Biochemist: The target is a VWA-like domain-containing protein from Bacillales: MRWQRALLALLKERKDQSIALAIDTSNRPSRPVLIQNIIKLFEKLRPDTLLVQADFKIRDVSPVGIATLKYFKHGKSSYTEVLEWAAAQKIDTLFYITDVTGYFYEELEVNYEVFWLVPDDYMPRVPFGKLIRVA

The starting nanobody, numbered sequentially along its chain, is: QVQLQESGGGLVQAGGSLRLSCAASERISSFNSMGWYRQAPGKEREFVATIFSRGGTFYADSVKGRFTISRDNAKNTVYLQMNSLKPEDTAVYYCAAYLYRDDEQYTYWGQGTQVTVSS

Predicted complex (target, then binder):
Amino acid sequence: MRWQRALLALLKERKDQSIALAIDTSNRPSRPVLIQNIIKLFEKLRPDTLLVQADFKIRDVSPVGIATLKYFKHGKSSYTEVLEWAAAQKIDTLFYITDVTGYFYEELEVNYEVFWLVPDDYMPRVPFGKLIRVA
Amino acid sequence: QVQLQESGGGLVQAGGSLRLSCAASERISSFNSMGWYRQAPGKEREFVATIFSRGGTFYADSVKGRFTISRDNAKNTVYLQMNSLKPEDTAVYYCAAYLYRDDEQYTYWGQGTQVTVSS
């Protein structure tokens, strides 16, 4: 799959970096197998990756190899807490699994790399970072 | 092939401090990260703290502000300074190291060291 090769290359290039993987858990995923495959790739290649589960607030942070996913049903999401958390933790690169329908605080300053992993055929716009379609 | 040896565990009164050490058989600067986990009897192993090769650190909420992870590259050792210890910190503490090489990921674990906090 093209997205697997892309992620593999990005992770290899950043093997010395602090990495986090965030997932928008505000709603149950429409493509749960795809989400699991992305997480399994990080587990295999970088099991020390911090997995951040968030809707409109952070719900859990654990290494991806031991995290258990918990989804909500309300659909309300905001990226602010995760983005501020990543800055405070000095994360070099944040990967964020989301359909990019959550709230963006426009005045938030993001001074690190962000890759939005979009599990959908649609290519949304983002105010910063780079999109990777994972569908 | 990589060996990790924990030390510094023991019995301590609540409110006390301990410093755990994890000595590695190879340069710790070669690992992408190292960390501490713990397991109490009848419970699943839980994450405690991690230190990344570039110096970033992260802590479980239950230990934030009380525990500090650090390393000494010259001594090939990672430390866990545990302050304000509570009985619920009683567990076997394990050191882990993560290495990424040639499209392969390797995880190494120590044997564990017992920490017991009495009330």
């Amino acid at each position: 799959m093209r997205w697997q090769r892309a992620l593999l290359a990005l992770l290899k290039e950043r093997k010395d970096q602090s990495i986090a993987l965030a997932i928008d858990t505000s709603n149950r995923p429409s493509r749960p197998v795809l989400i699991q495959n992305i997480i399994k790739l990080f587990e295999k290649l970088r099991p020390d990756t911090l997995l951040v589960q968030a809707d409109f607030k952070i719900r859990d942070v654990s290494p991806v190899g031991i995290a258990t996913l918990k989804y909500f049903k309300h659909g309300k999401s905001s990226y602010t807490e995760v983005l501020e958390w990543a800055a405070a933790q000095k994360i070099d690169t944040l990967f964020y699994i989301t359909d990019v329908t959550g709230y963006f605080y426009e005045e938030l300053e993001v001074n690190y790399e962000v890759f939005w992993l979009v599990p959908d055929d649609y290519m949304p716009r983002v105010p910063f970072g780079k999109l990777i379609r994972v569908a | 092939q990589v060996q990790l040896q924990e030390s510094g565990g023991g019995l301590v009164q609540a409110g006390g401090s301990l410093r755990l050490s994890c000595a590695a058989s190879e340069r710790i600067s070669s690992f992408n990260s190292m960390g501490w986990y713990r397991q109490a009897p009848g419970k699943e192993r839980e994450f405690v703290a991690t230190i990344f090769s570039r110096g970033g650190t992260f802590y479980a909420d239950s230990v934030k502000g009380r525990f500090t992870i650090s390393r000494d590259n010259a001594k090939n050792t990672v430390y866990l300074q545990m302050n304000s210890l509570k009985p619920e910190d009683t567990a076997v503490y394990y050191c882990a190291a993560y290495l990424y090489r040639d499209d392969e990921q390797y995880t190494y674990w120590g044997q564990g060291t017992q920490v017991t906090v009495s009330s």

Structural biologist: Every structure and binding outcome here is computed, and none is measured.

Biochemist: What does Y98W/D103S, in the binder's CDR3, do?

Structural biologist: It gives a poorer predicted binder, so the start remains the incumbent. The pair enlarges a ring and removes a negative charge, but neither design docks reliably, so contacts cannot explain the result.

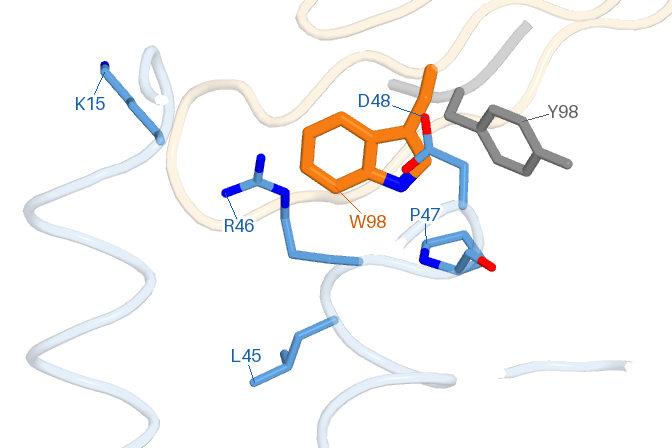
Y98W near target K15 and L45 to D48, with the old side chain gray, the new one orange and target residues blue. Here and below, any dashes link polar atoms that lie close in one sampled model; a bond that most other predictions lack is treated as absent in the text.

Biochemist: And Y100L, in the same loop?

Structural biologist: The predicted effect is negative, and the tyrosine stays. Leucine lacks its ring and hydroxyl, though without a trustworthy pose I cannot say which matters.

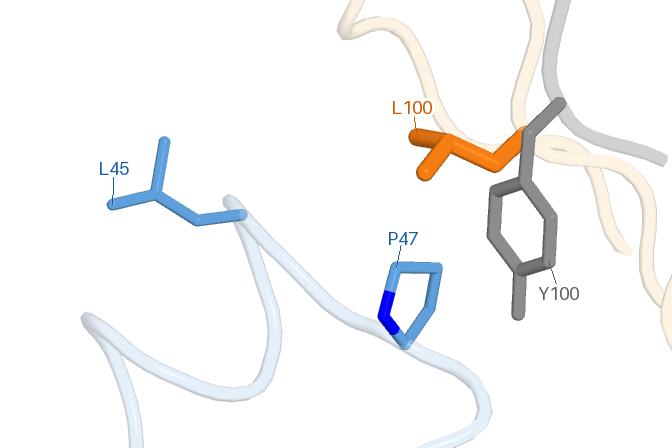
Y100L near target L45 and P47, with the old binder laid onto the new pose.

Biochemist: What about G56N, in CDR2?

Structural biologist: That variant is more likely to bind, by the model, and becomes the incumbent. A credible pose appears, with binder N56 hydrogen bonding to target S18. The amide may supply a polar anchor that glycine cannot.

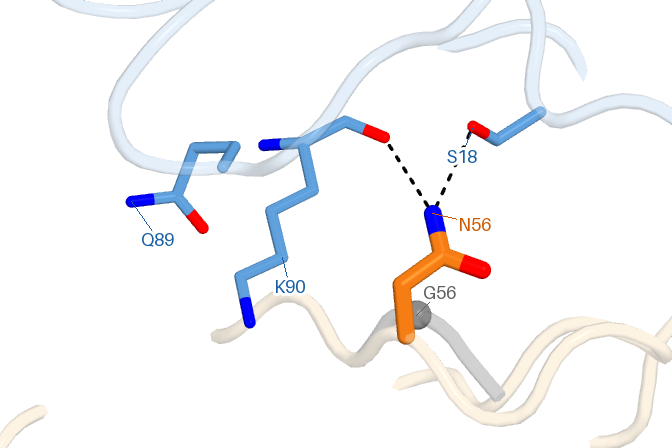
G56N with target S18, Q89 and K90.

Biochemist: How does Q105Y, in CDR3, fare?

Structural biologist: It is computed to be unfavorable and is dropped. Binder Q105 rests against target P47, while tyrosine also reaches target L45 and R46 and hydrogen bonds to D48. However, binder F52 loses target L50, and binder Y100 loses target R46. The local gain may come at the expense of the wider fit.

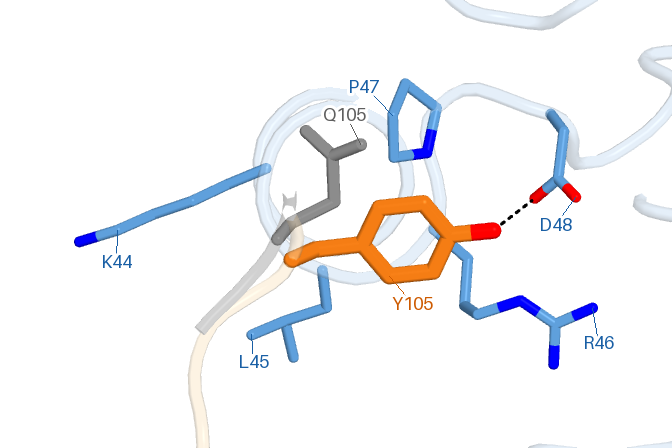
Q105Y beside target K44 to D48.

Biochemist: Suppose a step changes both CDR2 and CDR3, with R54K/Y100D?

Structural biologist: The result is a far poorer predicted binder, so neither mutation is kept. In the incumbent, binder R54 forms a salt bridge with target D92, and binder Y100 lies against target L45 and R46. The variant has no dependable pose. Lysine keeps the charge but alters its geometry, and aspartate replaces a packing surface with a short acid. Either could be responsible.

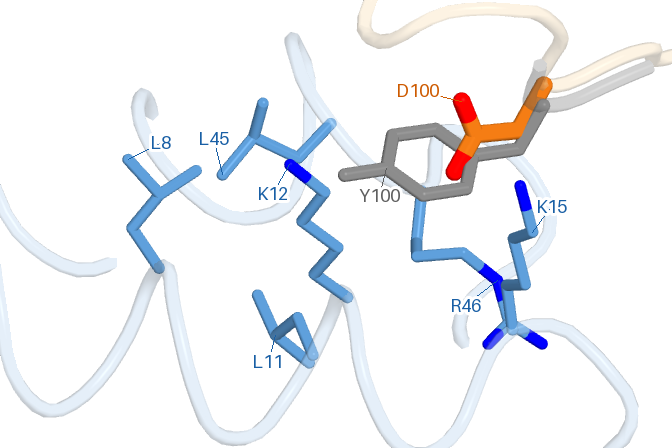
Y100D with target L8, L11, K12, K15, L45 and R46.

Biochemist: What happens with N56Y?

Structural biologist: Binding becomes much less likely, by the model, and N56 stays. The hydrogen bond to target S18 goes, along with any reliable pose. I infer that this site suits a compact polar group better than a bulky ring.

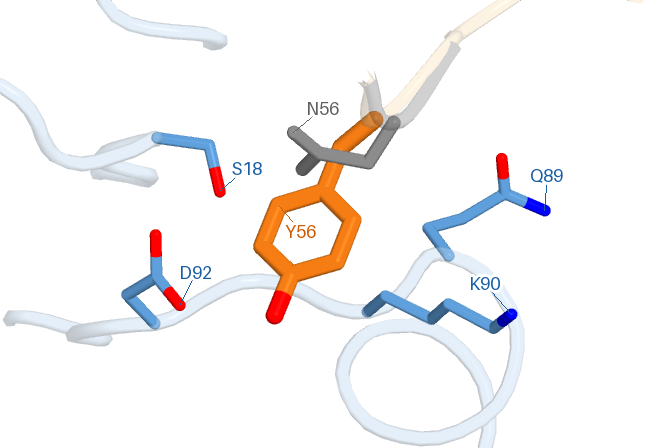
N56Y laid onto the earlier design's pose, near target S18, Q89, K90 and D92.

Biochemist: And Q105W?

Structural biologist: Its predicted effect is negative, so glutamine remains. Tryptophan extends the packing from target P47 to L45 and R46, and hydrogen bonds to the L45 backbone. Meanwhile binder F58 parts from target W85, and binder Y100 from target R46. As with tyrosine, fitting a ring here seems to disturb contacts elsewhere.

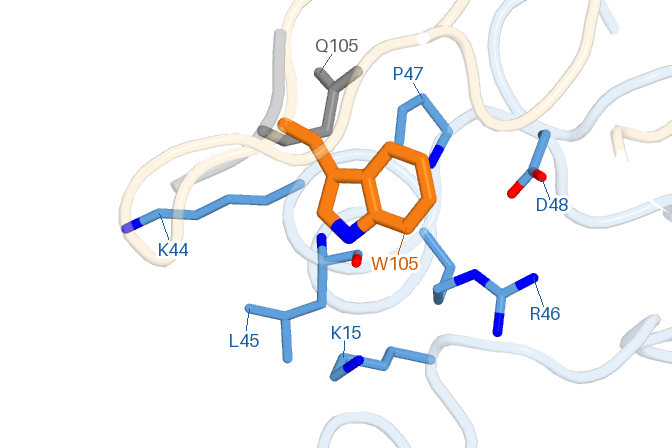
Q105W with target K15 and K44 to D48.

Biochemist: What does N32R do in CDR1?

Structural biologist: It makes a better predicted binder, the new incumbent. Asparagine only grazes target K15, D16 and D48, whereas arginine forms a salt bridge with D48 and lies along target R46. That brings two positive charges close, and binder Y100 loses its contact with target R46, but the bridge and packing apparently outweigh those costs.

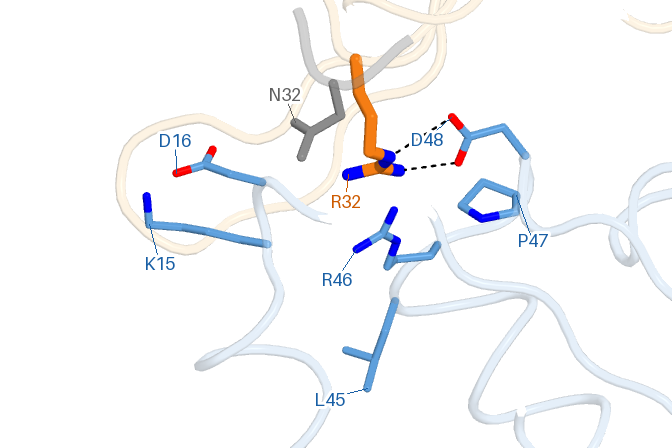
N32R among target K15, D16 and L45 to D48.

Biochemist: How about Y100N on that background?

Structural biologist: It is less likely to bind, by the model, and is set aside. Binder Y100 now leans on target K15, which asparagine scarcely reaches. A broad ring probably covers the lysine's hydrocarbon stem better than a small amide does.

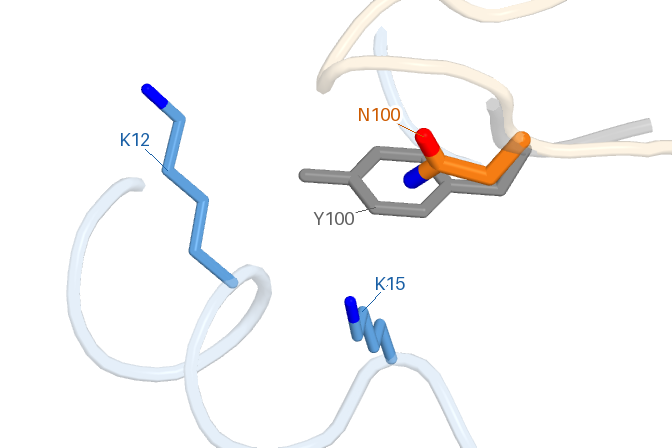
Y100N near target K12 and K15.

Biochemist: And F58V, in CDR2?

Structural biologist: This mutation is computed to be favorable and carries forward. Phenylalanine contacts target L50, V61 and W85, while valine keeps L50 and exchanges the others for Q89. Binder F52 also gains contact with target S18, so a smaller side chain may let the loop settle more comfortably.

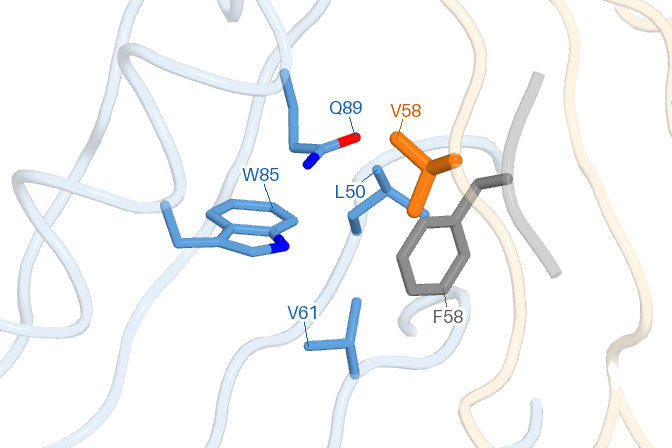
F58V with target L50, V61, W85 and Q89.

Biochemist: What if R32N now restores the original CDR1 residue?

Structural biologist: The predicted effect is strongly negative, and arginine is retained. Asparagine hydrogen bonds to the backbone of target K15 but gives up the salt bridge to target D48 and the packing against R46. In the binder's framework, F47 shifts from target S62 to L50, and binder Q105 loses target L45. This suggests that the arginine helps position the whole interface.

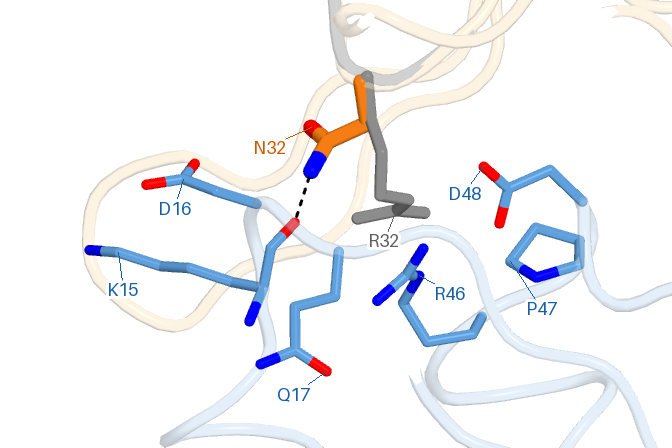
R32N with target K15 to Q17 and R46 to D48.

Biochemist: What comes of S53L/V58N, both in CDR2?

Structural biologist: Together they give a better predicted binder, which takes over as incumbent. Binder S53 only brushes target D16, and leucine there finds no steady partner. Binder N58 sits against target L50 and V61, where valine meets L50 and Q89. Binder N56 gains a hydrogen bond to target Q89, while binder Y37 loses target P63 and binder F52 loses target S18. The new bond may help, but neither mutation can be credited alone.

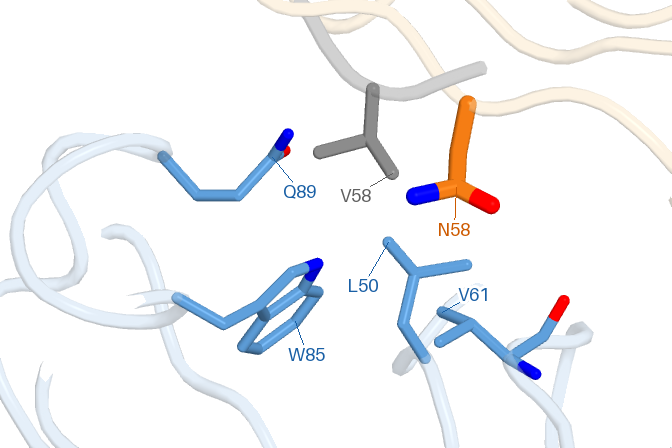
V58N with target L50, V61, W85 and Q89.

Biochemist: And S33G/F52Y, across CDR1 and CDR2?

Structural biologist: That step is computed to be highly unfavorable, and the incumbent stands. Binder S33 touches and hydrogen bonds to target D48, and binder F52 covers target L50, but the variant cannot be placed with confidence. Glycine removes a bonding hydroxyl, while tyrosine adds one at a hydrophobic contact. Either or both might do the damage.

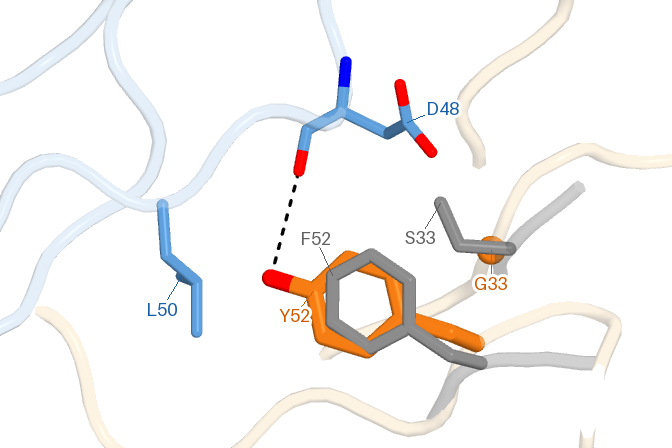
S33G and F52Y with target D48 and L50.

Biochemist: What does L53K do?

Structural biologist: It makes binding more likely, by the model, and is kept. Neither side chain holds a steady contact with the target, yet in the binder's framework Y37 regains target P63 and R45 picks up target I66. Lysine may suit an exposed position better than leucine, but local contacts do not explain the gain.

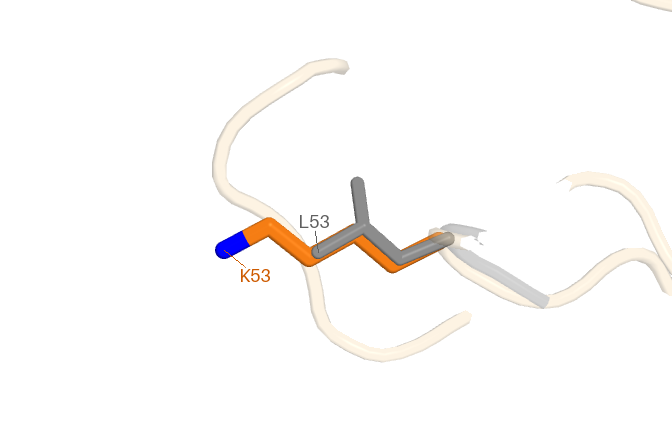
L53K, with no target residue close enough to be drawn.

Biochemist: How does F52V/Q105F, in CDR2 and CDR3, compare?

Structural biologist: It is a much poorer predicted binder and is not adopted. At binder position 52, valine loses target L50 and finds no lasting replacement. Binder F105 adds target R46 to glutamine's contacts with L45 and P47. Binder N56 gains a hydrogen bond to the backbone of target Q89, and binder N58 also bonds to that residue, but N58 loses target V61 and binder R45 loses target I66. The outcome fits the other rings at 105, although shrinking F52 could matter as much.

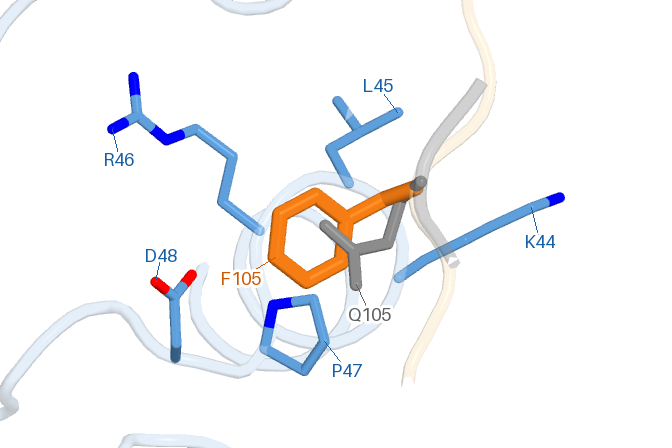
Q105F beside target K44 to D48.

Biochemist: Which design ranks highest overall?

Structural biologist: The incumbent from the L53K step, which differs from the start by N32R/S53K/G56N/F58N. It has a confidently modelled interface and is far more likely to bind than the start, by the model.

Its sequence is: QVQLQESGGGLVQAGGSLRLSCAASERISSFRSMGWYRQAPGKEREFVATIFKRGNTNYADSVKGRFTISRDNAKNTVYLQMNSLKPEDTAVYYCAAYLYRDDEQYTYWGQGTQVTVSS

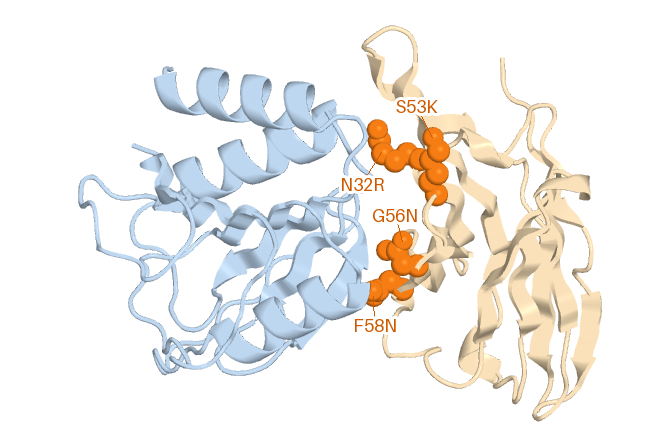
The whole final complex, with the target pale blue, the binder pale orange and side chains that differ from the start as orange spheres.

Biochemist: So what does this target want from a binder?

Structural biologist: The predictions favor partners for its acidic loop residues. Target D48 takes a salt bridge from binder R32 and a hydrogen bond from binder S33. Target D92 pairs with binder R54, which also bonds to the backbone of target K90.

They also favor keeping the binder's aromatic packing: F52 on target L50, Y98 on target P47 and D48, and Y100 on target K15. The binder's framework joins in, with Y37, R45 and F47 covering the target patch of S62, P63 and I66. Those framework residues are never varied, and binder positions 33, 52, 54 and 98 change only alongside other mutations, so their individual requirements are less certain.

Elsewhere on the binder, the preference is for a compact amide at 56 facing target Q89, something smaller than phenylalanine at 58 against target L50, glutamine at 105 beside target L45 and P47, and lysine over leucine at 53. The predictions argue against shortening binder R32, giving up the ring at 100, or placing bulky aromatics at 56 or 105, even where a ring adds local contacts.